# Antibody Fv variants against a bacterial plasmid stabilization system protein

Target sequence: MYKRFYSLFSKDDLEKLEERERRQTILKIRQLTFPFPDSLNIKKMSGKSDLYRMKTGKIRVLFYIDHELKRIIIRKIGFRKDVYRKLKN

Starting Fv, with heavy (H:) and light (L:) chains each numbered sequentially: VH: QVQLVQSGAEVKKPGASVKVSCKASGYTFTFADINWVRQATGQGLEWMGWMNPYDGDTGYAQKFQGRVTMTRNTSISTAYMELSSLRSEDTAVYYCAREILIVPDNLGWATGVWGQGTTVTVSS VL: QSVLTQPPSVSAAPGQKVTISCSGSSSILGKNSVYWYQQLPGTAPKLLIYSNSNRASGIPDRFSGSKSGTSATLGITGLQTGDEADYYCGTYDENSPQYAVFGGGTKLTVL

Folding the sequences together gives this model.
């Protein structure tokens, strides 16, 4: 099964969420695997290989999928505009 | 086993440039940022910048803006840091470091990886 | 001068306990998690503690960390001669042009 990792800031991002949003986001992240469960709102980022976004309420979870090592790397967590600030698109 | 292996020591004159390489192995190179940090003899750690190997995006410390360029070659899993207009104050050990990755599954594991360092000496 | 303040040195005998402090402003330590690094002589830094109090992989439980307000502490119990090293605190803030900030370092001597 795919193992989940947090990048440096994504763990801090999660901890900064208000308690209700944090709990819901954790529950969704725990379901995150490949193939993607139908219950998760996931889209591939346009023009990006292996980069995906999961949506839960107003929160976005940006992640990479490493199929070779069977890893999911959570890069950023937050509201829509905060999540995309570091990306060049 | 995750490893970052850096290029060998360099001796440069003031005004020259230096380019240090950092080859990654044991993980997927494009999925974690690389930071560059330097340390002058007997001094502390000084952050220089980060580079995202996925798309090549960078952020440089203001002190180095205009003199530093951080790049990568994803086909050989290698990051580069180039510092131009060298001064004697740039004499230091230069480190590459992969960003910390944290495992969420109640184990609390985190891994951080640093290269062995590259000594750059700037003297006339 | 370092934005994060550490004592320049500390010492204790083998088997004893030592603490190393790291202090800074509320805009830095009040907002950001603290990380601790060990640098043995002639080697690259090694991550000890992340996110204030969590041990990195392979770090024994005699190393501990805490943060309260604008102060953070690295604790080391059961000191061994192999713990003789420089210790750095650091913070990260992705929204800052100065993304990473390190303390000036503390030299631990085991006597």
């Amino acid at each position: 099964m795919y193992k989940r990792f947090y990048s440096l800031f994504s763990k801090d991002d999660l901890e900064k969420l208000e308690e209700r949003e944090r709990r819901q986001t954790i529950l969704k992240i725990r379901q995150l695997t490949f193939p993607f469960p139908d219950s998760l709102n996931i889209k591939k980022m346009s023009g990006k290989s292996d980069l995906y976004r999961m949506k839960t309420g107003k929160i976005r979870v940006l992640f990479y999928i490493d199929h070779e090592l069977k890893r999911i790397i959570i890069r950023k967590i937050g509201f829509r505009k905060d999540v995309y600030r570091k990306l060049k698109n | 086993q995750v490893q970052l292996v850096q290029s060998g020591a360099e001796v440069k004159k003031p005004g020259a440039s230096v380019k240090v390489s950092c080859k990654a192995s044991g993980y997927t190179f494009t999925f974690a940022d690389i930071n560059w940090v330097r340390q002058a003899t007997g001094q502390g750690l000084e952050w220089m910048g980060w580079m995202n190997p996925y798309d090549g995006d960078t952020g440089y410390a203001q002190k180095f803006q205009g003199r530093v360029t951080m790049t990568r070659n994803t086909s050989i899993s290698t990051a580069y840091m180039e510092l131009s207009s060298l001064r004697s104050e740039d004499t230091a050990v230069y480190y590459c470091a992969r960003e910390i990755l944290i495992v969420p599954d109640n184990l609390g594991w985190a891994t951080g990886v640093w290269g062995q360092g590259t000594t750059v000496t700037v003297s006339s | 001068q370092s934005v994060l303040t550490q004592p320049p040195s500390v010492s204790a005998a083998p088997g004893q306990k030592v603490t190393i402090s790291c202090s800074g402003s509320s805009s830095i330590l009040g907002k950001n998690s603290v990380y601790w690094y060990q640098q043995l002589p002639g080697t690259a830094p090694k991550l000890l503690i992340y996110s204030n109090s969590n041990r990195a992989s392979g770090i024994p439980d005699r190393f501990s960390g805490s943060k309260s307000g604008t102060s953070a502490t690295l604790g080391i119990t059961g000191l061994q001669t192999g713990d003789e090293a420089d210790y750095y605190c650091g913070t990260y803030d992705e929204n800052s042009p100065q993304y990473a900030v390190f303390g000036g370092g503390t030299k631990l001597t085991v006597l």

All structures and outcomes here are computed predictions, and none has been confirmed by experiment.

## The CDR-L1 rim and the patch around target Y64

Step 1 makes L:K31->W in CDR-L1, where the lysine has no lasting contact with the target. With this mutation included, the binder is predicted to track the running best, here the starting design, closely. The tryptophan only grazes target K16, probably too little contact for its large ring to matter. The lysine stays.

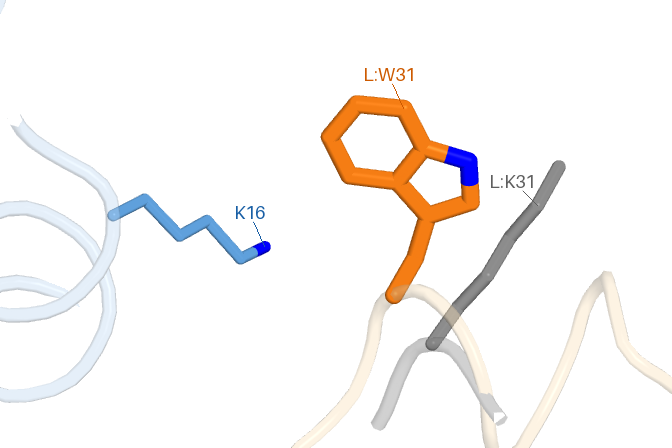
L:K31->W beside target K16, with the old side chain in gray, the new one in orange and the target residue in blue. In every panel, a dashed line is a polar contact in that particular model; a bond that most other predictions lack is treated as absent in the text.

Step 2 makes H:Y54->I in CDR-H2. The tyrosine rests against target K48, S49 and Y64 and hydrogen-bonds to the S49 backbone. The prediction for this mutation reads: a worse binder. The variant cannot be placed reliably on the target, so its contacts are unknown. Isoleucine has neither a ring nor a hydroxyl, and either loss could matter. The mutation is dropped.

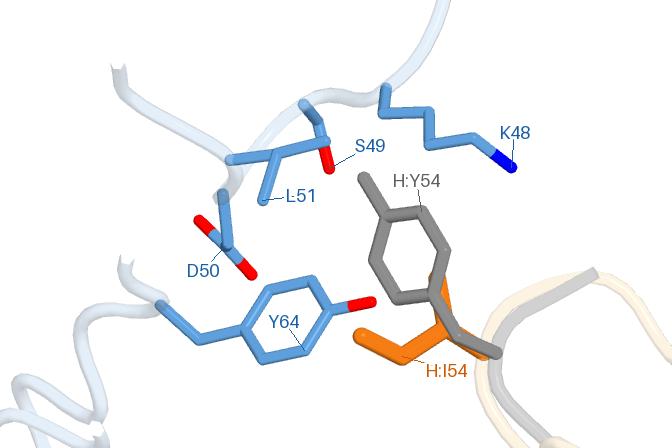
H:Y54->I with target K48, S49, D50, L51 and Y64.

Step 3 makes H:F31->Y in CDR-H1, where the phenylalanine nestles among target D50, Y64, I65, D66 and I73. When it is introduced into the running best, predicted binding declines sharply. No trustworthy pose emerges. The only addition is a hydroxyl, which suggests that the site lacks room or a hydrogen-bond partner at the ring's tip. The phenylalanine stays.

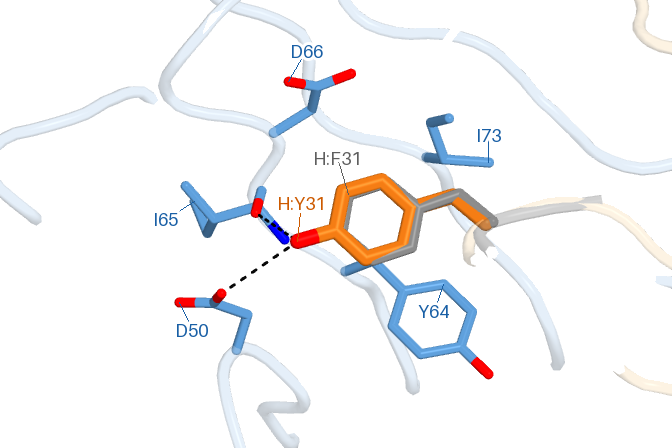
H:F31->Y among target D50, Y64, I65, D66 and I73.

Step 4 makes H:Y54->A, trimming the tyrosine that meets target K48, S49 and Y64 to a methyl group. As long as alanine sits here, the binder is expected to underperform the running best. The pose is again too uncertain to read. Both a small and a bulky aliphatic residue fall short, so hydrophobicity alone seems insufficient. The starting design remains the running best.

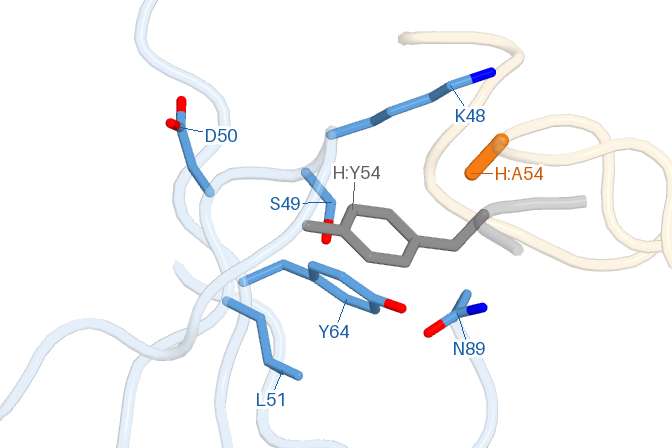
H:Y54->A with target K48, S49, D50, L51, Y64 and N89.

## The target's N-terminal strand and adjoining helix

Step 5 makes H:V103->D in CDR-H3, where the valine leans on target F5. The computed verdict: a far better binder. The aspartate keeps the F5 contact and adds a salt bridge to target K3. Side chains two apart on a strand point the same way, which likely lets one acidic residue lie against the ring while pairing with the lysine. This variant becomes the running best.

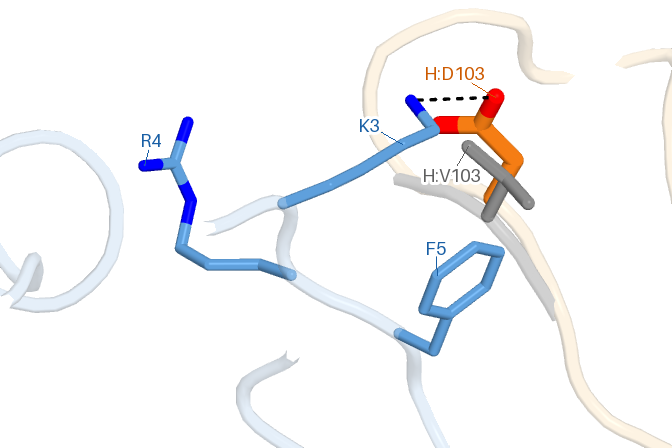
H:V103->D alongside target K3, R4 and F5.

Step 6 makes L:S51->H in CDR-L2, where the serine just brushes target K11 and D12 on a helix. When histidine enters the running best, modelled binding falls steeply. Yet the ring presses against both residues and hydrogen-bonds to D12, so the contacts do not explain the loss. Crowding, or the cost of shielding charged groups from water, is possible. The serine is retained.

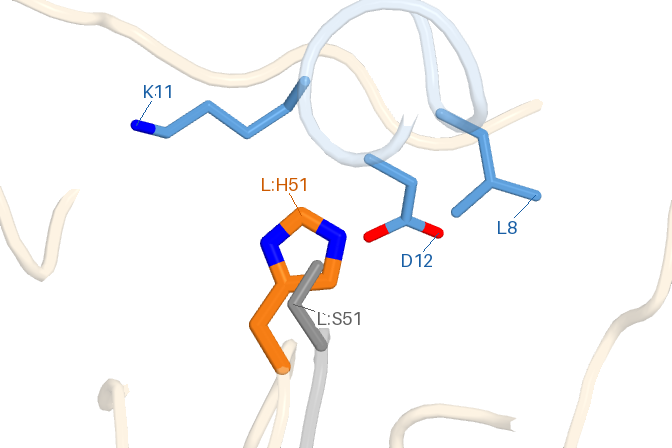
L:S51->H near target L8, K11 and D12.

## CDR-H2 and CDR-H1 at the target's loops

Step 7 makes H:Y54->R. In the running best, this tyrosine touches target S49 and Y64 and hydrogen-bonds to the S49 backbone. With arginine included, the binder is predicted to fall far short of the running best. Only the Y64 contact survives at this position. Elsewhere, H:F31 loses target D50 and L:Y99 picks up target K88. All three replacements fit a need for tyrosine's ring and hydroxyl, and a positive charge near target K48 may add a penalty. The tyrosine stays.

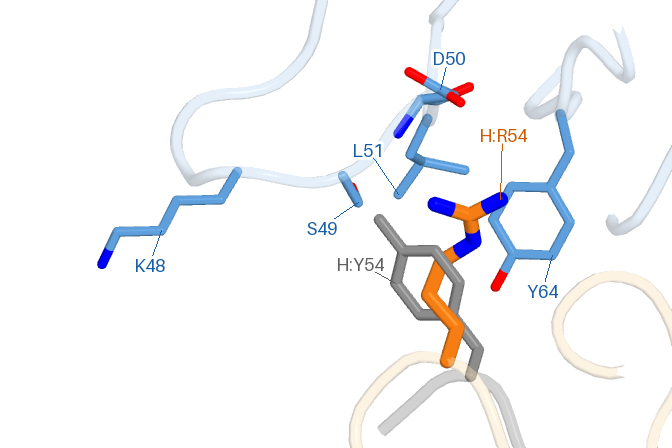
H:Y54->R with target K48, S49, D50, L51 and Y64.

Step 8 makes H:D57->G in CDR-H2. The aspartate pairs with target K88 in the starting design but only skims target N89 in the running best. The prediction: probably a neutral change. Glycine makes faint contact with K88. These shifting contacts with the target's C-terminal tail seem to contribute little, and the mutation is not kept.

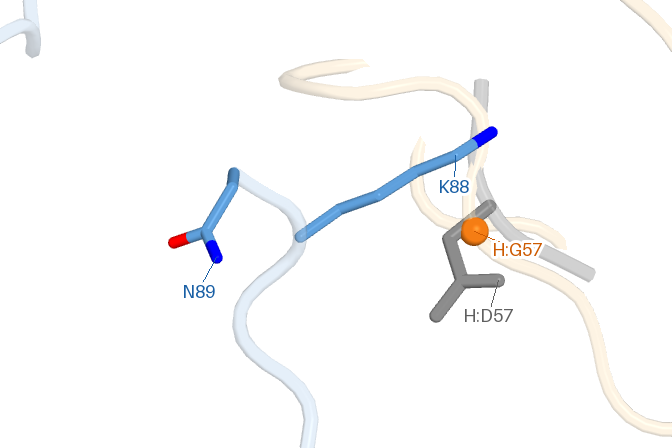
H:D57->G near target K88 and N89.

Step 9 makes H:T30->R in CDR-H1, where the threonine has no consistent target partner. When arginine is introduced, predicted binding improves. It forms a salt bridge with target D50, on the loop that H:F31 also touches. The longer side chain likely reaches a charge that threonine cannot. The mutation joins H:V103->D in the running best.

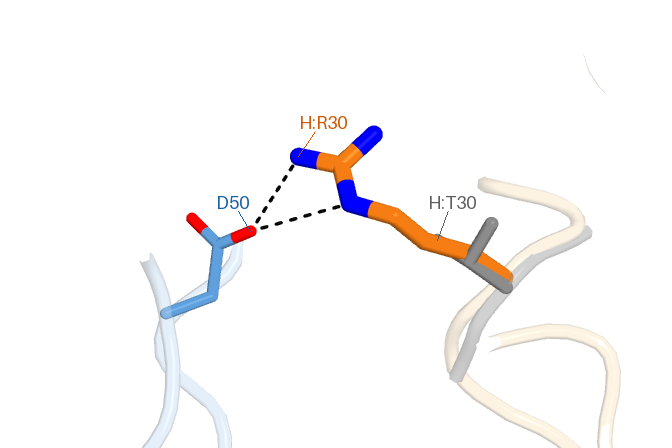
H:T30->R with target D50.

Step 10 makes H:G26->W in CDR-H1, where the glycine lightly touches target L69. With tryptophan in place, the binder is expected to stay level with the running best. The ring finds no stable contact, although H:Y54 gains packing against target S49. The added bulk probably lies outside the interface, and it is not carried forward.

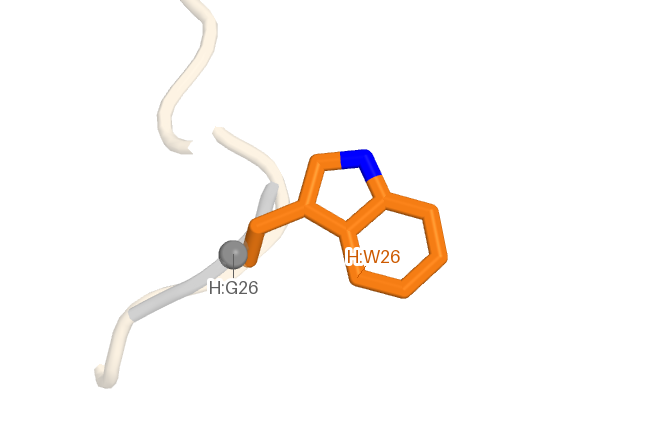
H:G26->W, with no target residue close enough to be drawn.

## Polar contacts at target R75, K76 and D66

Step 11 makes H:D33->L in CDR-H1, replacing a salt-bridge partner of target R75. The computed result: probably no real change in binding. Leucine hardly reaches R75. The bridge may earn little more than it costs to strip water from the two charges. The running best keeps its aspartate.

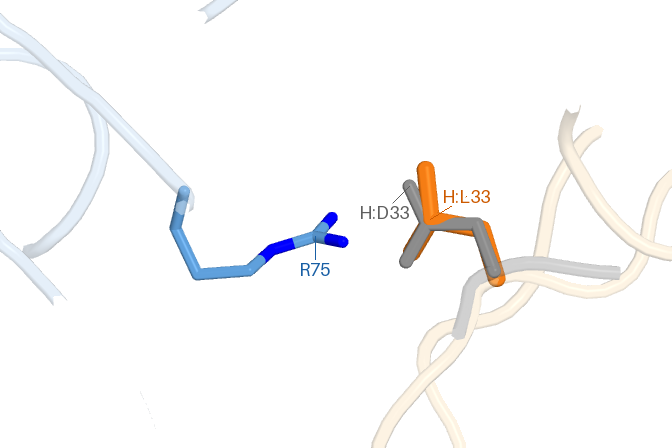
H:D33->L beside target R75.

Step 12 makes L:E94->Y in CDR-L3. The glutamate lies against target F9, forms salt bridges with target K76 and K86, and hydrogen-bonds to K86 through its backbone. It also sits near the like charge of target D13. When tyrosine is introduced, predicted binding holds steady. The new residue contacts F9 and K76 and hydrogen-bonds to D13. Relief of repulsion and the new bond plausibly offset the lost bridges. The glutamate stays.

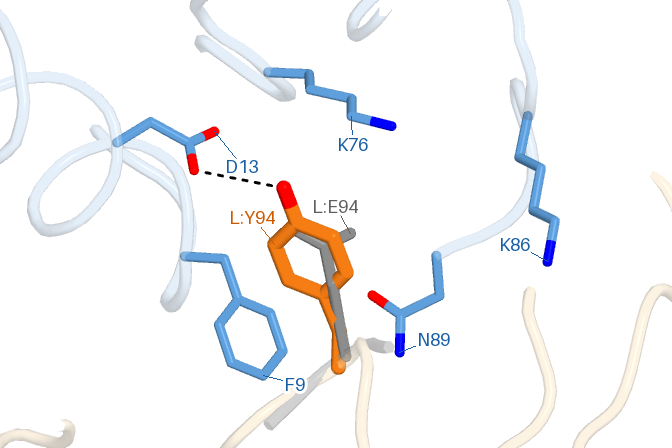
L:E94->Y among target F9, D13, K76, K86 and N89.

Step 13 makes H:T28->V in CDR-H1, where the threonine sits against target D66 and hydrogen-bonds to it. As long as valine is included, the binder is predicted to trail the running best by a wide margin. Valine preserves the packing but cannot make the bond. The side chains are nearly the same shape, which points to the hydroxyl as the important feature. The mutation is dropped.

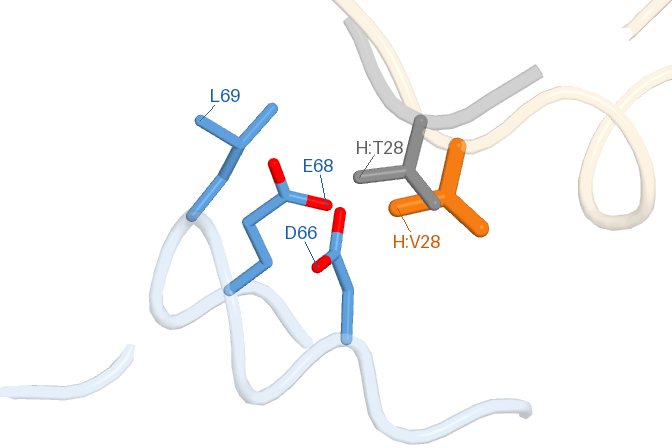
H:T28->V with target D66, E68 and L69.

## The target's strands at R4 and R75

Step 14 makes H:P104->V in CDR-H3, where the proline contacts target Y6 in the running best. The prediction reads: a better binder. Valine forms a backbone-to-backbone hydrogen bond with target R4 and fits against target R4, F5, Y6 and I29. Nearby, H:E99, H:L101 and H:I102 gain packing with target L8, F5 and Y6 respectively, while H:F31 loses target I73. Proline has a constrained backbone and no amide hydrogen, so replacing it likely lets the loop pair further along the target strand. The mutation is carried forward.

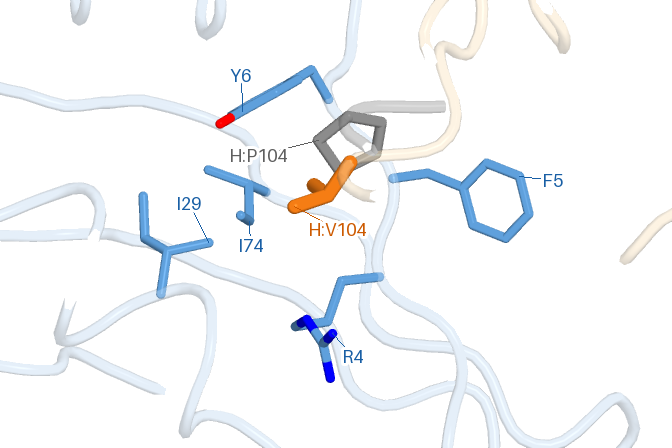
H:P104->V with target R4, F5, Y6, I29 and I74.

Step 15 makes H:N52->D in CDR-H2, where the asparagine makes glancing contact with target Y64 and R75. When it is introduced into the running best, modelled binding is essentially unchanged. The aspartate forms a salt bridge with R75, and H:Y54 gains contact with target D50. R75 already has acidic partners in H:D33 and H:E99, so another may be redundant. The asparagine stays.

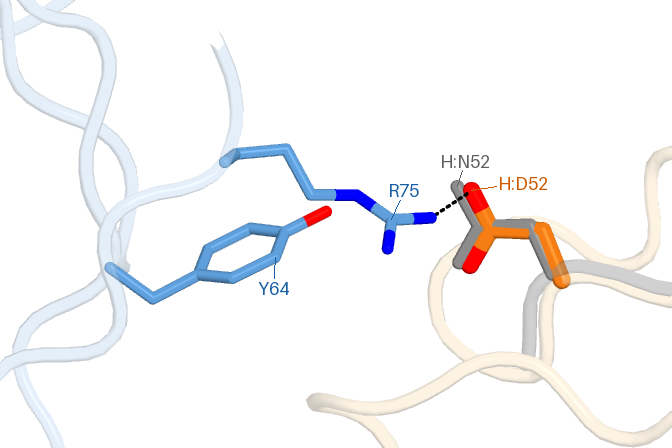
H:N52->D near target Y64 and R75.

## The whole interface

The best design overall carries H:T30->R + H:V103->D + H:P104->V. It is predicted to bind far better than the starting design, with a confidently modelled interface.

Final sequence: VH: QVQLVQSGAEVKKPGASVKVSCKASGYTFRFADINWVRQATGQGLEWMGWMNPYDGDTGYAQKFQGRVTMTRNTSISTAYMELSSLRSEDTAVYYCAREILIDVDNLGWATGVWGQGTTVTVSS VL: QSVLTQPPSVSAAPGQKVTISCSGSSSILGKNSVYWYQQLPGTAPKLLIYSNSNRASGIPDRFSGSKSGTSATLGITGLQTGDEADYYCGTYDENSPQYAVFGGGTKLTVL

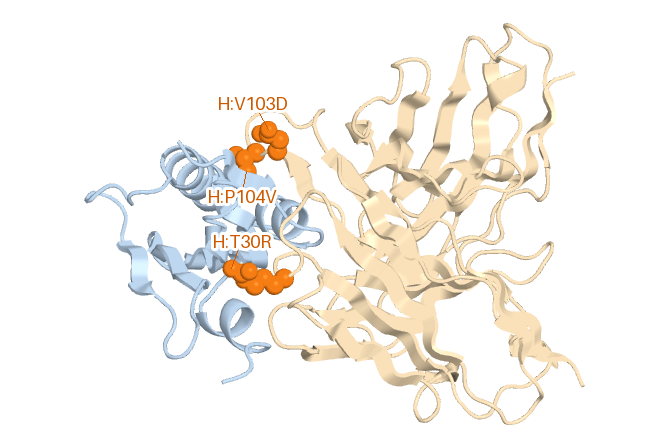
The final complex, with the target in pale blue, the binder in pale orange and side chains that differ from the start as orange spheres.

The predictions favor a CDR-H3 that runs along the target's N-terminal segment, with the backbones of H:I100, H:I102 and H:V104 bonded to target L8, Y6 and R4. They prefer an acid at H:103 to meet target K3, and at H:104 a hydrophobic residue such as valine with a free backbone amide. In the models, L:Y35, L:Y92 and L:Y99 cover the neighboring target L8 and F9.

Around target D50, Y64 and D66, the predictions favor a hydroxyl at H:28, a long positive side chain at H:30, phenylalanine at H:31 and tyrosine at H:54. They argue against adding a hydroxyl to H:F31, removing the one on H:T28, putting aliphatic residues or arginine at H:54, and enlarging L:S51 to histidine. Large rings at the rim and an extra acid near target R75 bring no predicted benefit.